Designing a minibinder for gamma-butyrobetaine dioxygenase

The target was gamma-butyrobetaine dioxygenase, represented by this sequence: MTGPDLPTSADRARPLVITKSDPSRLSIEWADGHRSEFSARRLRDLCPCARCVDELTGRPIHDPTSTAADIETARVALVGHYALSIGFTDGHSTGIYPFVMLRERGSVAGSEGAAPSA

The starting binder: SSDEEEERPMFRFLARFVRAYGLPMSREIRRFIRRNRRRFKRVYRKQMNDEPDFTEEEEEVLEEFFEFLEEERERQQ

The two are predicted to dock like this:
Amino acid sequence: MTGPDLPTSADRARPLVITKSDPSRLSIEWADGHRSEFSARRLRDLCPCARCVDELTGRPIHDPTSTAADIETARVALVGHYALSIGFTDGHSTGIYPFVMLRERGSVAGSEGAAPSA
Amino acid sequence: SSDEEEERPMFRFLARFVRAYGLPMSREIRRFIRRNRRRFKRVYRKQMNDEPDFTEEEEEVLEEFFEFLEEERERQQ
């Protein structure tokens, strides 16, 4: 229940530092002091782009079990102040990931293993 | 080829961001999208063509949209 210093919603999803020191992982330090980590696989499976979602139903088309185990992010770029554009080594490059989505779906260090056990 | 044929898929694409913000596709959000439909259509076309590089106008509309959604999200708290 308790949030850090009761910042605005914008601060919770405002990145201060974005780090890609490992080709298969991405880290974001947020303005409220929290930190999220993402595997490239998780990012690929979360892709909200027009080609990953069925245009008729809005349901995901991309099957997470089909994502290569060795997938990496090939490109990470800012889209303004609110999103990342992410391209992957499987050739998929159209993902636009709002920071609020990344904050909601991101893992604190190690929590990715705690959510789904697969 | 017609603008109408592209408008429905464009709205579905943008609706994914609205859902990512935890918001309904409200009248206010639809109005924002329609007021900016030309720039959003360009973004959508680049999505379908695997073109990740946005022009300044396209980046601006995305930034404006996400800022608007963030404001809407704050209002629901």

All structures and binding outcomes here are computer predictions rather than measurements.

Step 1. E63F left the binder a weaker one, as predicted against the starting design, our first template. On helix 3, E63 had rested against the target's G80 and Y82. Phenylalanine traded its charge for a bulky ring, but the variant could not be placed reliably, so the cause remained unclear. The template stayed.

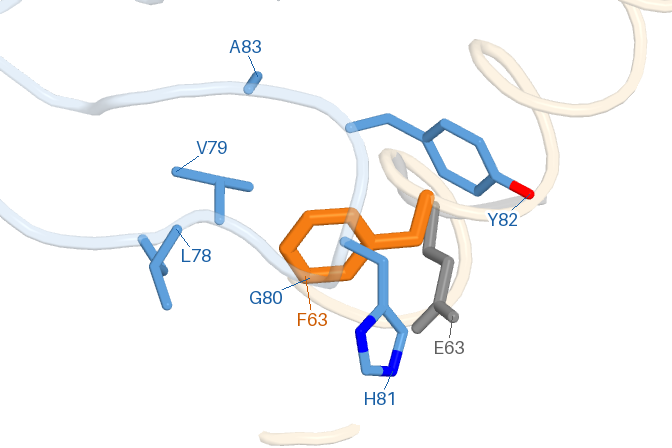
E63F laid onto the earlier design's pose near target G80, H81 and Y82, with the old side chain gray, the new one orange and target residues blue. These views use one predicted model apiece and draw its polar contacts as dashes; the text follows the consensus of the predictions, so the two can differ.

Step 2. With F13H/E63Q/F66I, the binder was predicted to hold the target less firmly. F13, on helix 1, had touched target A50, while F66, on helix 3, had spanned target Y82, A83, I96 and P98. Losing those greasy rings may have hurt, though no dependable structure emerged and E63Q could also have contributed. None was kept.

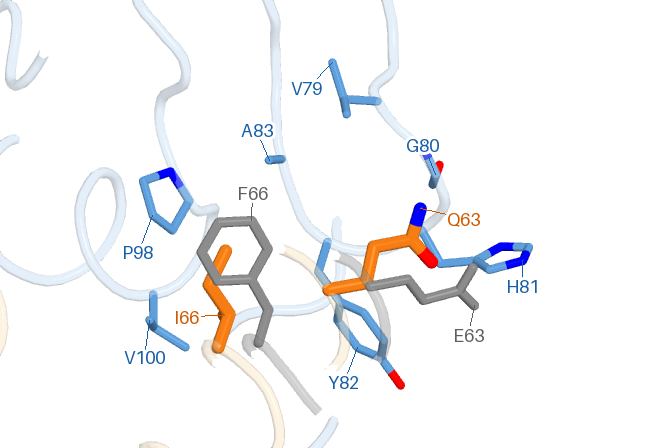
F66I and E63Q beside target G80, Y82, A83 and P98.

Step 3. Applied to this binder, D3E/F17Y/E67R was predicted to benefit binding. Y17 kept the phenylalanine's contacts with target I96 and P98, reached target P48, and hydrogen-bonded to the I96 backbone. R67 lay against target Y82 as the glutamate had, and position 3 made no lasting contact either way. The tyrosine's new bond was a plausible explanation, though it was not isolated. All three substitutions entered the template.

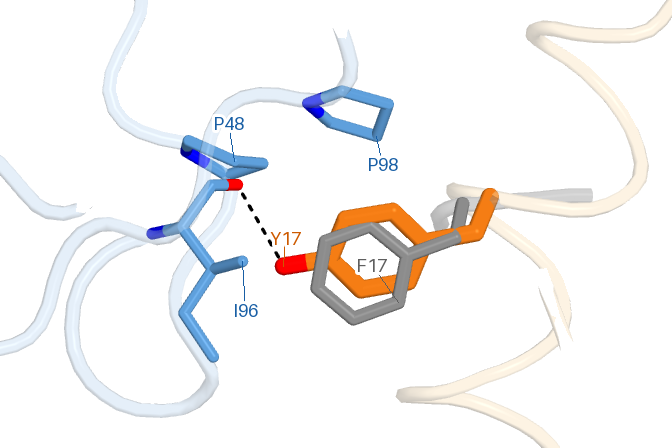
F17Y with target P48, I96 and P98.

Step 4. Y17I/E63N sent predicted binding down relative to the template. Isoleucine, with neither ring nor hydroxyl, lost the bond to target I96 and only grazed P98. The shorter N63 gave up the hydrogen bond that E63 had formed with target H81 in the previous step. Both side chains seemed to lack reach, and both substitutions were dropped.

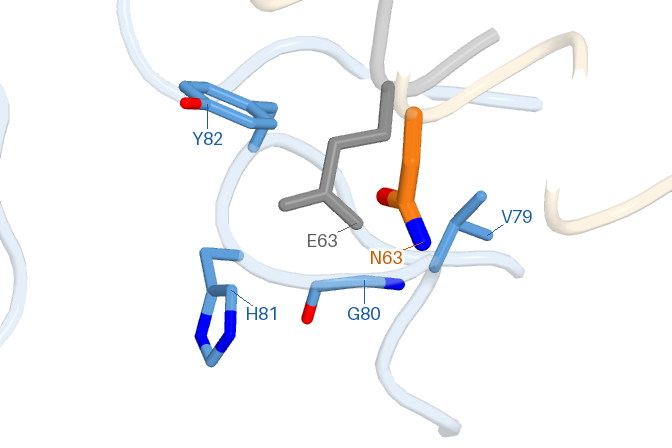
E63N next to target V79, G80, H81 and Y82.

Step 5. Per the model, binding after Y17G/M48I/R67N moved sharply downward, and the template was unchanged. Glycine removed the side chain that had covered target P48, I96 and P98, and it tends to destabilize helices. The binder's M48, on helix 2, had touched target A50 and R51, and its R67 had touched target Y82. The resulting complex was too uncertain to apportion blame.

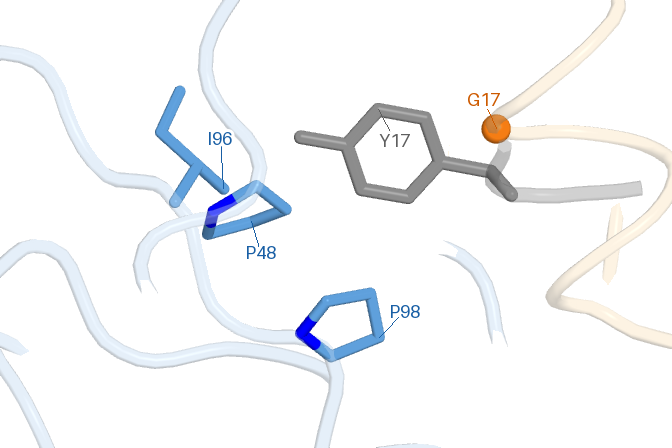
Y17G opposite target P48, I96 and P98.

Step 6. Put simply, Y21D/Q47M/F66W made the binder stick far less tightly in the prediction, and it was discarded. Aspartate put a charge where Y21 had met the target's nonpolar P98 and V100. Methionine lacked the amide of Q47, a residue that had hydrogen-bonded to the backbone of target A50 and T94. Tryptophan may have crowded F66's site. Without a trustworthy pose, these remained guesses.

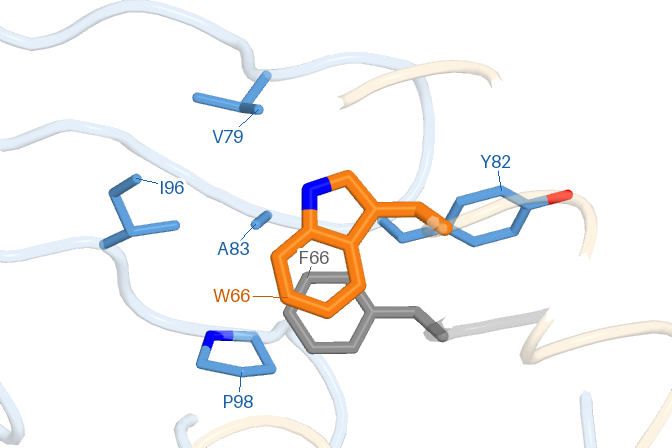
F66W among target V79, Y82, A83, I96 and P98.

Step 7. R16K/F66Y left a much weaker binder by the model's estimate, and was also set aside. R16, on helix 1, had lain against target P48 and V53. Lysine kept its charge but not its broad, flat tip, while tyrosine brought a hydroxyl to F66's largely nonpolar site. The variant found no convincing placement, suggesting that at least one position was sensitive to even conservative change.

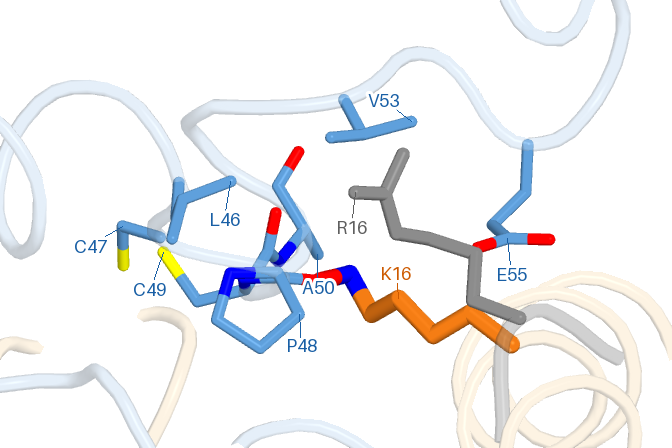
R16K near target P48, C49, A50 and V53.

Step 8. With Q47F/P52A/R67E, the modelled binder held the target less firmly, so the template stood. Phenylalanine could not offer Q47's side-chain hydrogen bonding. Alanine replaced a loop proline that had touched target S93, and position 67 returned to its original glutamate. The binding geometry was uncertain, leaving each substitution's share unknown.

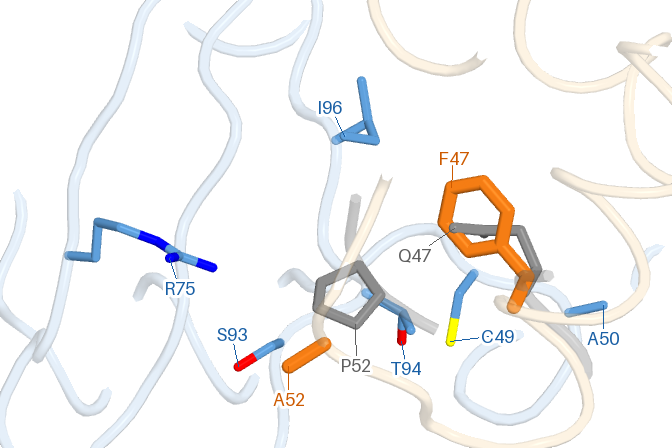
Q47F and P52A with target C49, A50, S93 and T94.

Step 9. E51M/P52I/E59Q was predicted to be detrimental to binding and was not adopted. In the loop, M51 only brushed target T94, as E51 had, and I52 kept the contact with target S93. On helix 3, Q59 lost a faint contact with target V79 and G80. Farther away, the binder's P9 and R12 let go of target E55, and its E63 lost the bond to target H81. The greasier loop apparently bought nothing.

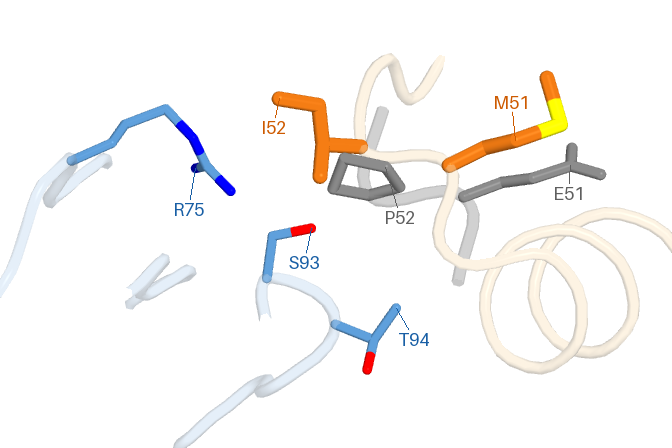
P52I and E51M facing target R75, S93 and T94.

Step 10. Y44K/M48D/F66V took computed binding far below the template's, and none was retained. On helix 2, Y44 and M48 had both covered target A50, with Y44 also hydrogen-bonding to target E55. Charged replacements probably suited that small nonpolar residue poorly, and valine offered much less surface than F66. No reliable structure was available to check either idea.

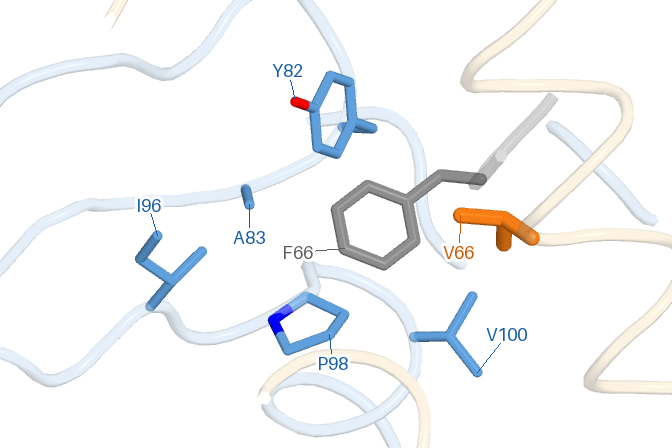
F66V opposite target Y82, A83, I96 and P98.

Step 11. According to the model, binding after Y17W/Q47N moved downward, leaving the template in place. W17 still hydrogen-bonded to the target's I96 backbone and touched P98, though it no longer reached P48. N47 preserved the backbone bonds to target A50 and T94, and the binder's R67 gained a bond to target Y82. With so much intact, the contacts did not clearly explain the decline.

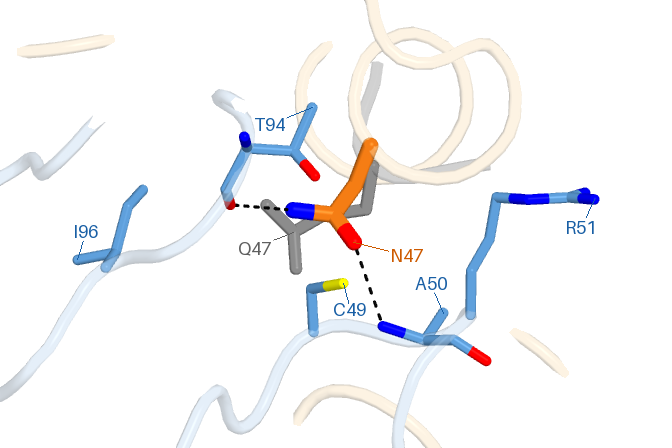
Q47N with target C49, A50 and T94.

Step 12. A20V made the binder stick about as tightly as before, in modelled terms. This helix 1 position had touched target M101, and the larger valine reached V100 too. Elsewhere, the binder's L62 gained target I96, but its M48 lost target R51 and its E63 lost the bond to target H81. The changes may have cancelled out, and the template kept alanine.

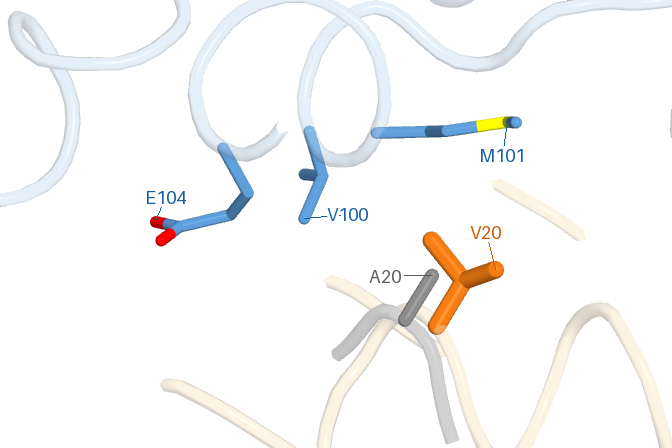
A20V beside target V100, M101 and E104.

Step 13. P52G left the binder a stronger one in the prediction. Proline had simply leaned on target S93, whereas glycine hydrogen-bonded to it through the backbone. Nearby, the binder's D50 gained a bond to target H92, and its Q47 and F54 settled against target T94. Glycine permits backbone angles that proline, alanine and isoleucine disfavor, which may have let the loop fit more closely. G52 joined the template.

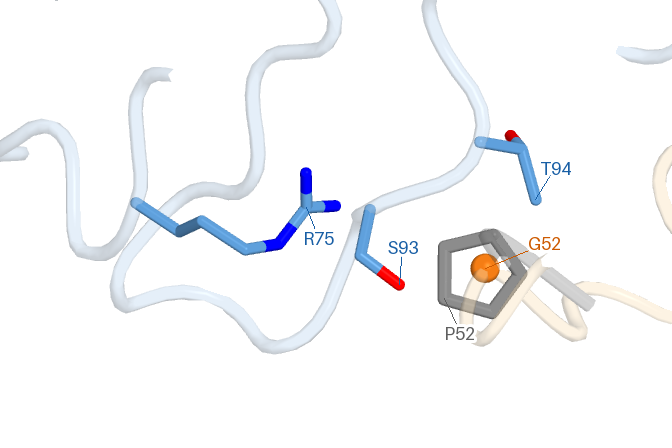
P52G near target R75, S93 and T94.

Step 14. With R67Y, the binder was expected to hold the target less firmly, so arginine stayed. Both side chains lay against target Y82, and pairing the rings brought no evident advantage. The binder's M48 regained target R51 while its D50 lost the bond to target H92, but these distant shifts offered no clear explanation.

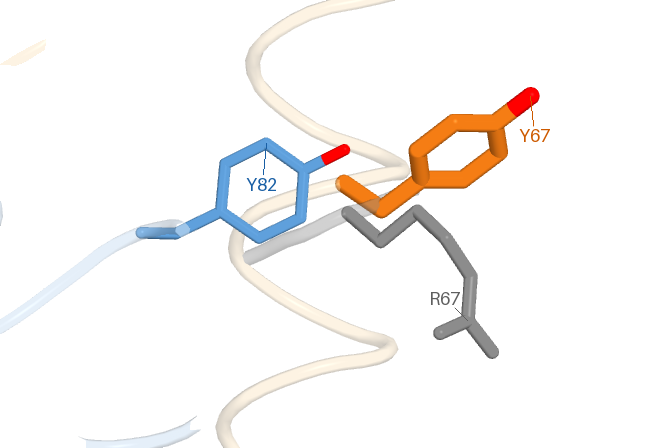
R67Y against target Y82.

Step 15. Y17F/R67Y/Q77L was predicted to be highly detrimental and was rejected. F17 touched target I96 and P98 but could not make the backbone hydrogen bond. L77, at the binder's tail, lost glutamine's bond to target S9, while Y67 again met target Y82. The drop exceeded that of R67Y alone, suggesting that one or both of those lost bonds mattered.

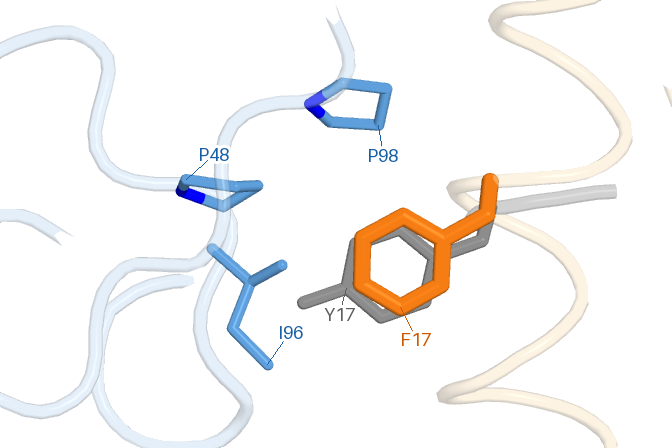
Y17F with target P48, I96 and P98.

Step 16. S2P/Y21F pushed predicted binding above the template's. Position 2 had no persistent target contact before or after. F21 covered target P98 and V100 as tyrosine had, and the binder's Q47 added a contact with target A50. Shedding a hydroxyl may have suited that nonpolar patch, although an effect of proline at the start of helix 1 could not be excluded. Both were kept.

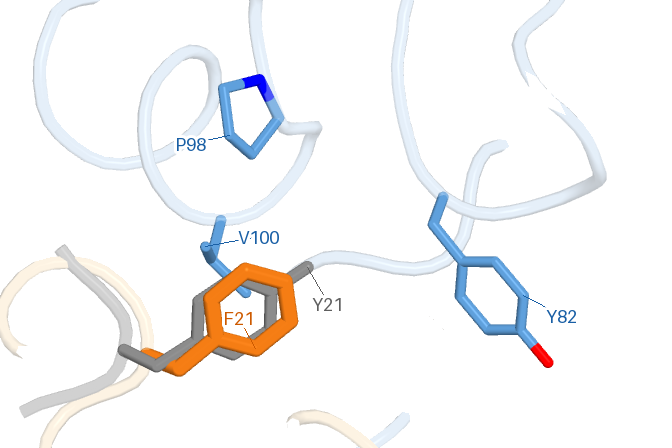
Y21F near target Y82, P98 and V100.

The best design carried S2P/D3E/F17Y/Y21F/P52G/E67R. It was predicted to bind far better than the starting binder, with a confidently modelled interface.

Its sequence: SPEEEEERPMFRFLARYVRAFGLPMSREIRRFIRRNRRRFKRVYRKQMNDEGDFTEEEEEVLEEFFRFLEEERERQQ

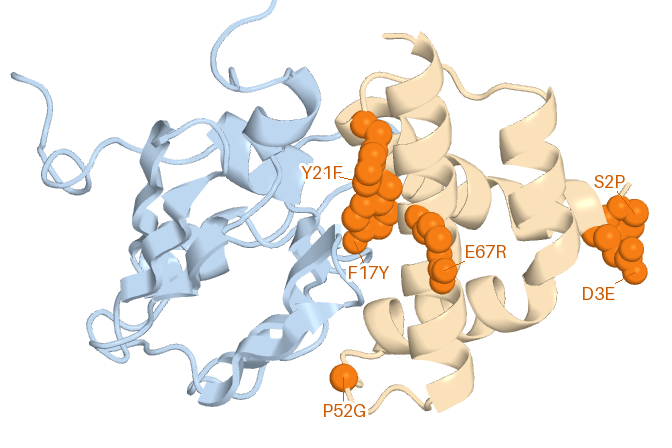
The whole final complex, with the target pale blue, the binder pale orange and side chains that differ from the start shown as orange spheres.

For this target, the predictions favor aromatic rings over the nonpolar surface around its I96, P98 and V100. On the binder, that means phenylalanine at 21 and 66, plus tyrosine at 17 to hydrogen-bond to the target's I96 backbone. Around target P48 to V53, they favor keeping F13, Y44 and M48 for nonpolar contact, with R16 and Q47 bonding to the backbone. They also favor a flexible glycine at binder position 52 beside target S93, arginine at 67 against target Y82, and a polar Q77 near target S9.

The predictions disfavor phenylalanine at binder position 63 and tyrosine at 67, and extra bulk at 20 brought no gain. Small side chains at 17, any tested replacement of F66 or Q47, and new charges at 21, 44 or 48 also look worth avoiding, though these were only tried alongside other substitutions.